# Substitutions in a minibinder against a BNR/Asp-box repeat protein

The target is a BNR/Asp-box repeat protein from Bacteroidota: MSKMIHYGSEMLRINEEKGTIEYSTNGGRIWSSRYTGSSAGEFLDLCPYGDELLAVTTKGIYYSTNGGRTWSSRYTGSSTGEIESLKDNGSELLATTSKGLYYSKNAGRTWSKRS

The starting design is an 83-residue minibinder: DEEEKLEMDEANLTSLQKMIVKYKGKLRGLEAIRKRNGGLTPDEQADERVFQKAVRDYKSDVVDTRAKIAARKERIRQLKLNQ

The two are predicted to dock like this:
């Protein structure tokens, strides 16, 4: 199942074969390319967080301030292990990783292991 | 344990410092463009604001993380003395 989210007036999804981002303005009837660049690696997960859109990629965590049109690196360290998914639990950002569960209080810039 | 938490804090510090260097490099790139072209495009101006904010946020986190490291080193030292 492709990762898909509602974001503002749009739907966004990951094209799992290409690792790119697509958008729809008509309820998922028509999908167009939003981002096809490779500098962030392949996209694996999307997570709205505050006024940013976060993504898990094969290179780490990236963020966008413009609906996924451009992306900047947030975290590319390896101390968490491979990050697989992100979740906003309302108080902290949680990451499921190959080394377990981690949390961040600063939008993914630093991480601590959840005991 | 406290030593594992210290190791993570130090890794966080290294990661933060690398990100500051990265974003400062991006800002130098934009300054070179500004000089060459006599200004930045609207998209480049938006990028500049994102990179500037990133540098500020990472620098703030460096201060906080250094404080955590110092406090944790002292706690470890005290635990070893008090056993």
């Amino acid at each position: 199942m492709s990762k898909m989210i509602h974001y503002g007036s749009e739907m966004l999804r990951i094209n799992e074969e290409k690792g790119t981002i697509e958008y729809s303005t008509n309820g998922g009837r028509i999908w167009s390319s939003r981002y096809t660049g490779s500098s962030a690696g392949e996209f694996l997960d999307l997570c709205p967080y505050g006024d940013e859109l976060l993504a898990v990629t094969t290179k780490g965590i990236y963020y966008s301030t413009n609906g996924g049109r451009t992306w900047s690196s947030r975290y590319t360290g390896s101390s968490t292990g491979e990050i697989e998914s992100l979740k906003d639990n309302g108080s902290e950002l949680l990451a499921t990783t190959s080394k377990g569960l981690y949390y961040s209080k600063n939008a993914g810039r630093t991480w601590s292991k959840r005991s | 344990d406290e030593e594992e938490k210290l190791e993570m804090d130090e890794a966080n510090l290294t990661s933060l410092q690398k990100m500051i260097v990265k974003y400062k490099g991006k800002l130098r790139g934009l300054e070179a463009i500004r000089k060459r072209n006599g200004g930045l495009t609207p998209d480049e101006q938006a990028d500049e604001r994102v990179f500037q904010k990133a540098v500020r946020d990472y620098k703030s986190d460096v201060v906080d993380t250094r404080a955590k490291i110092a406090a944790r080193k002292e706690r470890i030292r005290q635990l070893k003395l008090n056993q």

The site combines target strand residues, including Y63 and S72 through Y75, with loop residues such as T76, G77, S79, N106, R109, T110 and W111. The binder faces them with its first two helices.

All structures and outcomes here come from computation, with nothing measured at the bench. Each variant alters the working design, meaning the best binder so far, and is compared with it.

## K to R at position 53

Binder K53, in helix 2, has no steady target contact. Does this substitution weaken binding?

Result: No, predicted binding looks unaffected. Arginine finds no steady partner either, and K53 stays.

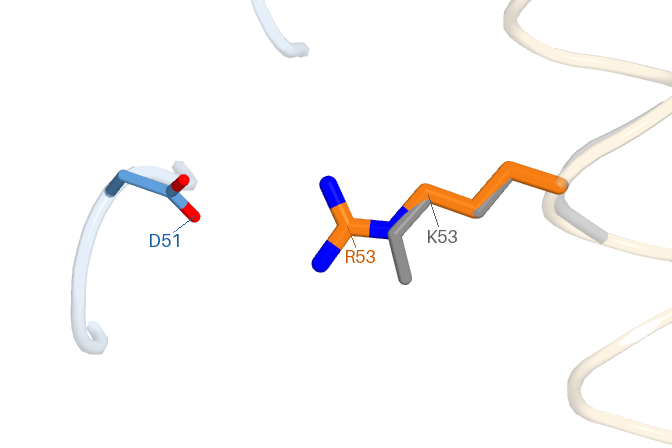
K to R at position 53 near target D51, with the old side chain gray, the new one orange and the target blue. The close-ups each come from a single predicted structure, whose polar contacts are dashed; a bond that most other predictions lack is treated as absent in the text.

## M to E at position 19, D to E at 57, Y to D at 58, D to T at 61

Binder M19 rests against target S73, while the other three all contact target R109. Is binding lower or higher afterward?

Result: Much lower, by prediction, and the variant cannot be placed reliably. Disturbing three partners of one arginine may be responsible.

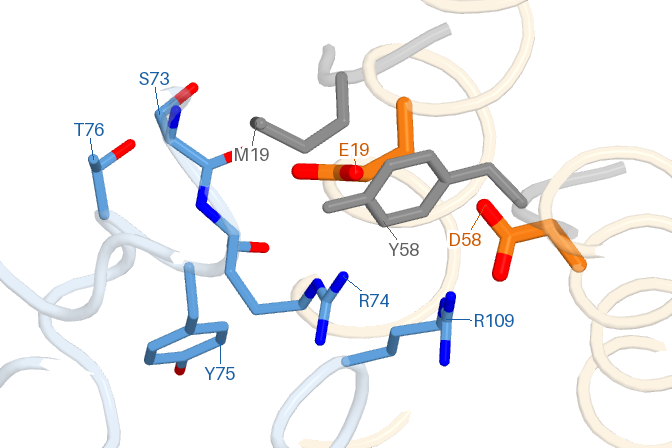
M to E at position 19 and Y to D at 58, with target S73, R74 and R109.

## A to V at position 11, L to M at 16, Y to H at 23, D to E at 61

Binder A11 grazes target S79, L16 meets target T110, Y23 contacts target S72 and S73, and D61 engages target N106 and R109. How does this variant stack up against the working design?

Result: Far behind in predicted binding, with no dependable arrangement to inspect. The substitutions are chemically mild, suggesting that exact length and shape matter here.

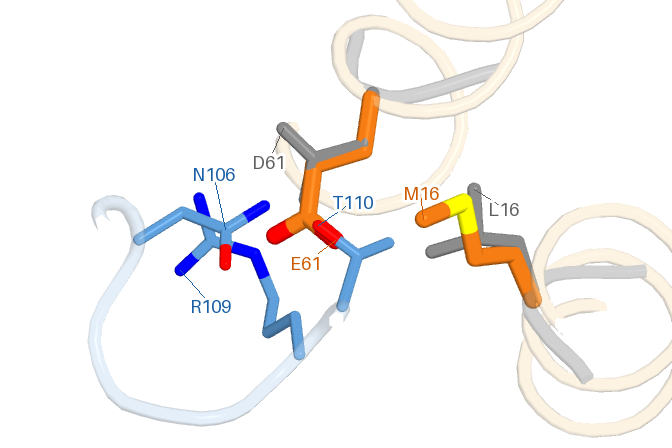
D to E at position 61 and L to M at 16, overlaid on the earlier pose beside target N106, R109 and T110.

## A to Q at position 11, K to Y at 22, D to N at 61

Binder A11 skims target S79, K22 hydrogen-bonds to target S73, and D61 forms a salt bridge with target R109. Do these substitutions weaken binding?

Result: Yes, they are predicted to, and the placement becomes uncertain. Asparagine keeps aspartate's shape without its charge, making the salt bridge one suspect.

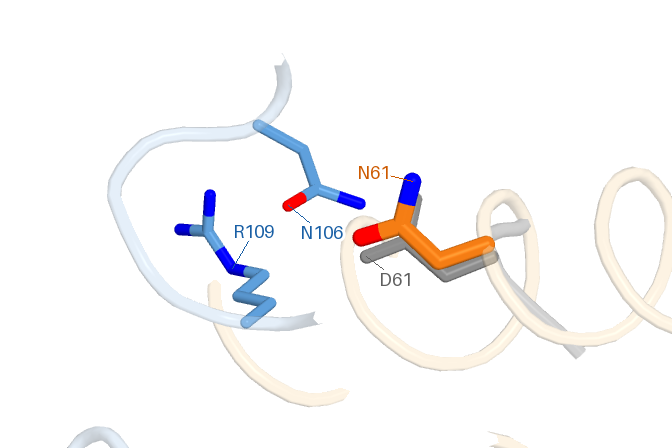
D to N at position 61, with target N106 and R109.

## N to I at position 12, K to Y at 22, Y to E at 58

Binder N12 and Y58 hydrogen-bond to the target backbone at W111 and R74, respectively, and K22 to target S73. Is binding lower or higher afterward?

Result: Modelled binding is far lower, and the new contacts are unresolved. Isoleucine's side chain cannot hydrogen-bond and glutamate lacks tyrosine's ring; either could contribute.

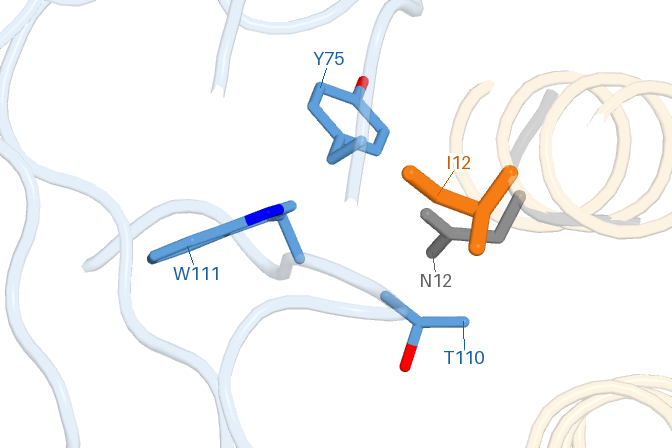
N to I at position 12, overlaid on the earlier pose beside target T110 and W111.

## M to I at position 8, F to L at 51, Y to L at 58

Binder M8 nestles against target S79, Y102 and W111, F51 brushes target S72, and Y58 contacts target R74 and R109. How does this variant compare?

Result: It falls far behind in the prediction, with no settled binding geometry. Hydrophobic character alone apparently cannot replace these side chains.

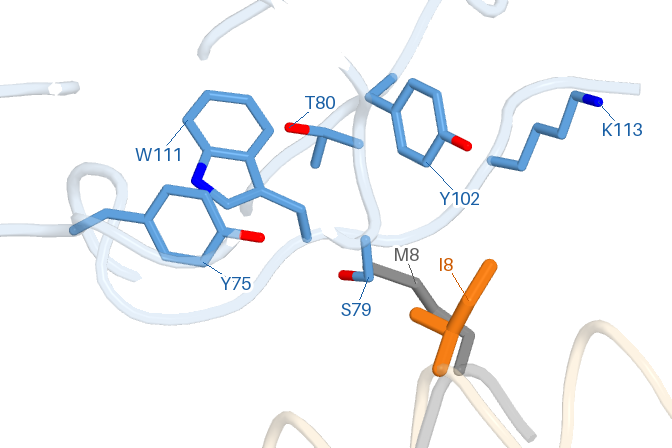
M to I at position 8, with target S79, Y102 and W111.

## A to L at position 11, L to H at 16, Y to R at 58

Binder A11 lies by target S79, L16 against target T110, and Y58 against target R109. Does replacing them weaken binding?

Result: Yes, predicted binding drops sharply. The placement is unreliable, though a new arginine might repel target R109.

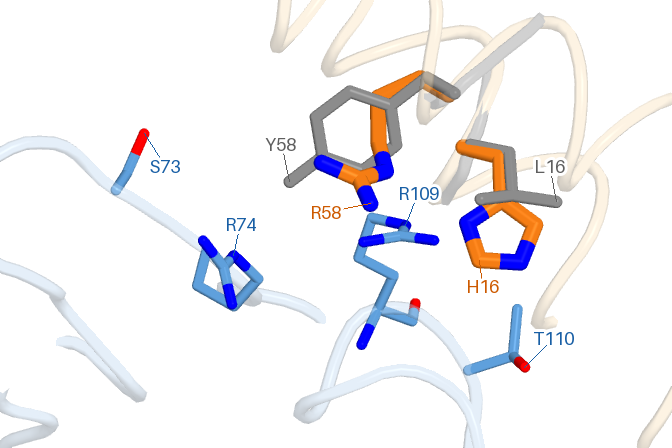
Y to R at position 58 and L to H at 16, overlaid on the earlier pose beside target R74, R109 and T110.

## Y to N at position 23, D to H at 61, T to Y at 65

Binder Y23 hydrogen-bonds to the backbone of target S73, D61 pairs with target R109, and T65 grazes target T110. Is binding lower or higher afterward?

Result: Far lower, as computed, with no trustworthy structure. Losing tyrosine's reach or aspartate's charge could explain it, as could added bulk at 65.

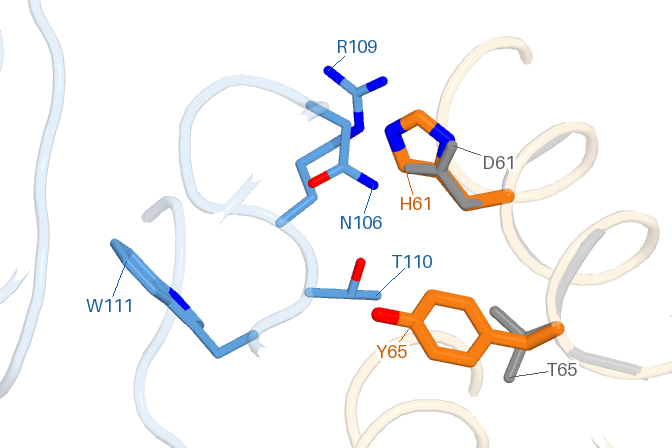
D to H at position 61 and T to Y at 65, overlaid on the earlier pose beside target N106, R109 and T110.

## M to Q at position 19, K to L at 22, K to R at 53

Binder M19 and K22 both contact target S73, while K53 has no steady partner. How does this variant stack up?

Result: Roughly level in predicted binding, so it is not adopted. Binder Q19 hydrogen-bonds to the backbone and side chain of target S73, perhaps offsetting the bond lost at 22, where leucine only brushes that serine.

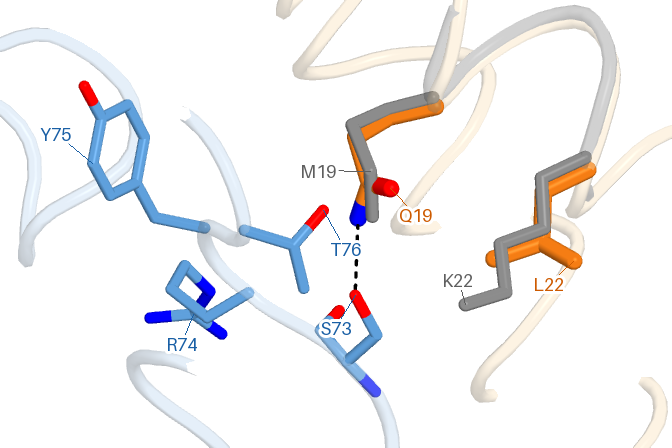
M to Q at position 19 and K to L at 22, with target S73 through T76.

## S to F at position 15, K to R at 18, D to L at 57, Y to S at 58

Binder S15 skims target Y75 and G77, K18 has no lasting contact, and D57 and Y58 lean on target R109. Do these substitutions weaken binding?

Result: Yes, the predicted loss is large, and the contacts are uncertain. Removing both an acid and a ring from beside target R109 is a plausible cause.

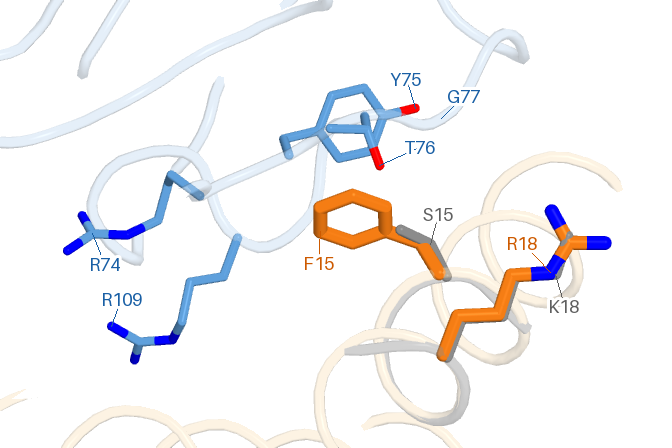
S to F at position 15 and K to R at 18, overlaid on the earlier pose beside target Y75, T76 and G77.

## M to W at position 8

Binder M8 fits against target S79, Y102 and W111. Is binding lower or higher with tryptophan?

Result: Lower, by prediction, with no reliable placement. Flexible methionine may fit beside these aromatic rings better than a bulky, rigid side chain.

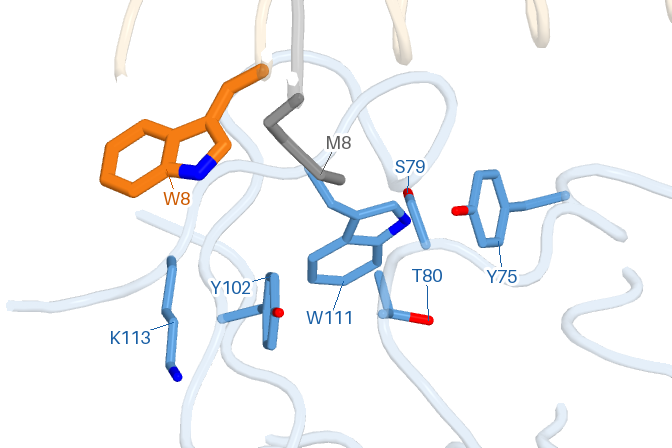
M to W at position 8, with target S79, Y102 and W111.

## Y to S at position 58

Binder Y58 hydrogen-bonds to the backbone of target R74 and lies against target R109. How does serine compare?

Result: It trails in predicted binding, with its geometry in doubt. Serine retains a hydroxyl but probably lacks the reach and packing surface to serve both partners.

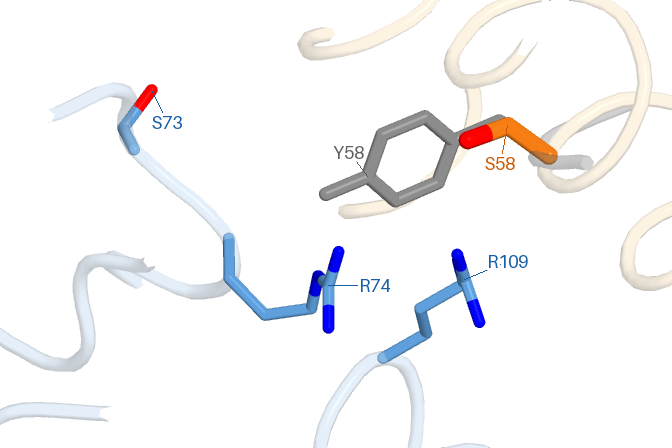
Y to S at position 58, with target S73, R74 and R109.

## S to H at position 15, G to A at 29, Q to E at 45

Binder S15 lightly touches target Y75 and G77; G29 and Q45 make no steady contact. Do these substitutions weaken binding?

Result: No, they strengthen predicted binding, and all three enter the working design. Binder H15 settles against target Y75, T76 and G77, hydrogen-bonding to the backbone of the latter two. Its polar ring seems suited to this loop. Binder A29 and E45 gain no contacts but could help indirectly, alanine perhaps by steadying helix 1.

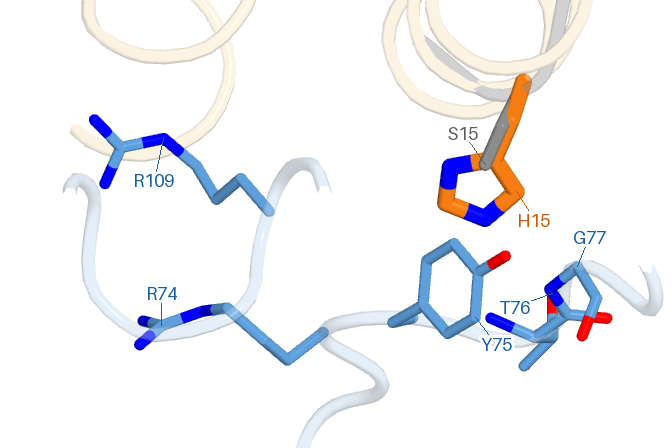
S to H at position 15, with target Y75, T76 and G77.

## Y to T at position 23

Binder Y23 hydrogen-bonds to the backbone of target S73. Is binding lower or higher with threonine?

Result: Much lower in the prediction, with no convincing placement. Threonine is probably too short to reach that backbone, as histidine and asparagine may have been earlier.

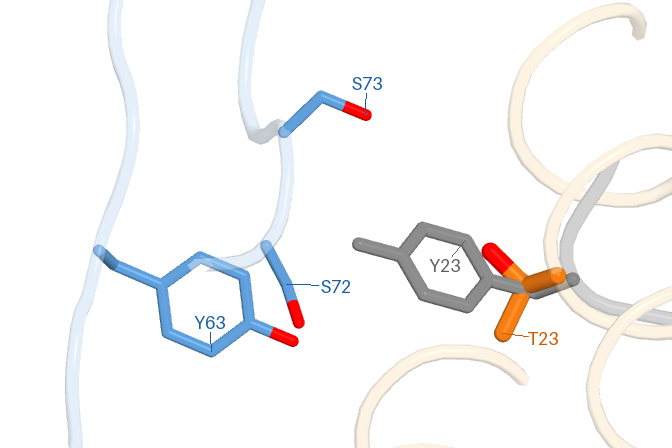
Y to T at position 23, with target Y63, S72 and S73.

## L to A at position 16, K to L at 22, D to Q at 57, T to E at 65

Binder L16 rests on target T110, which binder T65 only grazes. Binder K22 hydrogen-bonds to target S73, and D57 forms a salt bridge with target R109. How does this variant stack up?

Result: Ahead in predicted binding, and all four carry forward. Binder A16 loses contact with target T110, but binder E65 and D61 now pack there. Binder Q57 still lies against target R109 without the salt bridge, L22 just skims target S73, and H15 stops packing against target G77. Repacking around target T110 may outweigh these losses, though no single substitution can be credited.

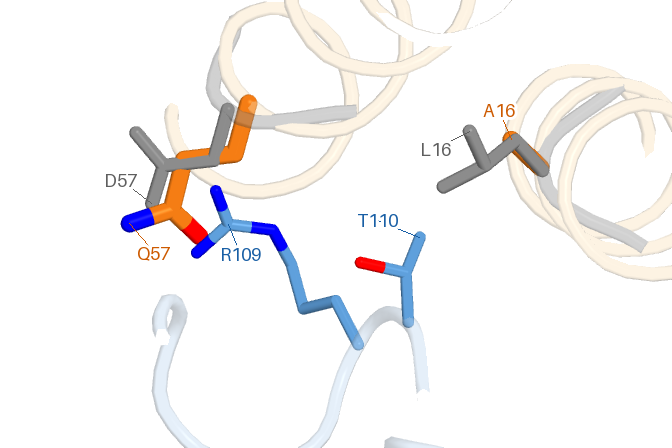
D to Q at position 57 and L to A at 16, with target R109 and T110.

## D to L at position 47

Binder D47, in helix 2, has no steady target contact. Does leucine weaken binding?

Result: No, predicted binding strengthens, and L47 is kept. It only brushes target T70, so the contacts do not explain the gain.

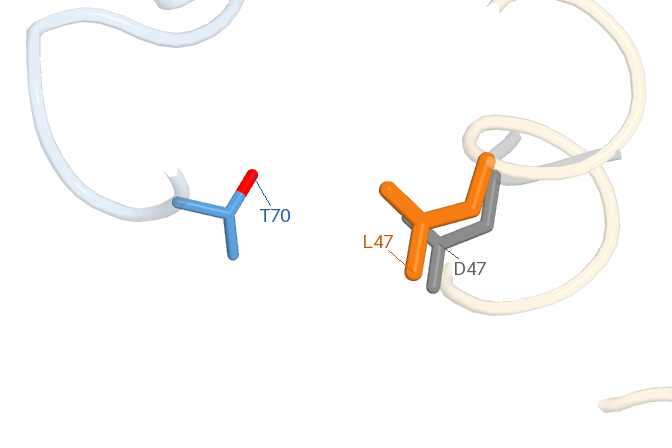
D to L at position 47, with target T70.

## What this target wants from a binder

The best design, far ahead of the start in predicted binding, is: DEEEKLEMDEANLTHAQKMIVLYKGKLRALEAIRKRNGGLTPDEEALERVFQKAVRQYKSDVVDERAKIAARKERIRQLKLNQ

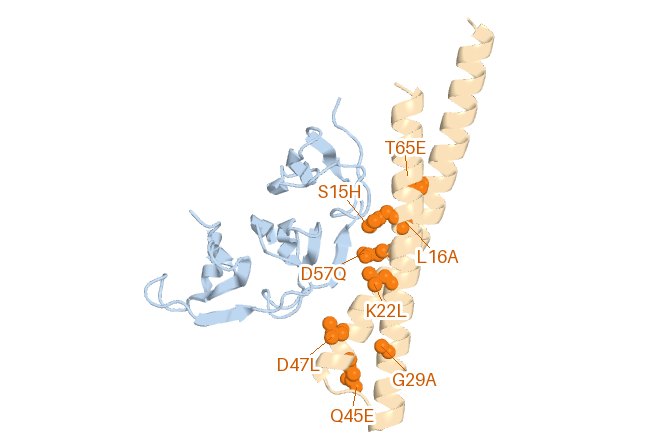
The final complex, with the target pale blue, the binder pale orange and substituted side chains as orange spheres.

The predictions favor side chains that reach the target's backbone: binder N12, H15, Y23 and Y58 hydrogen-bond to it at W111, T76, S73 and R74, respectively. They also favor flexible M8 against target S79 and W111, and acidic D61 beside target N106 and R109. Binder M19, V50, Q57 and E65 add packing, and leucine is preferred to aspartate at 47.

Single substitutions argue against shortening either binder tyrosine or putting tryptophan at 8. The case for binder N12, H15 and D61 is less direct, since none changes alone, although every variant replacing D61 falls behind. The hydrogen bond from position 22 and the salt bridge from 57 appear dispensable, at least alongside the accompanying substitutions.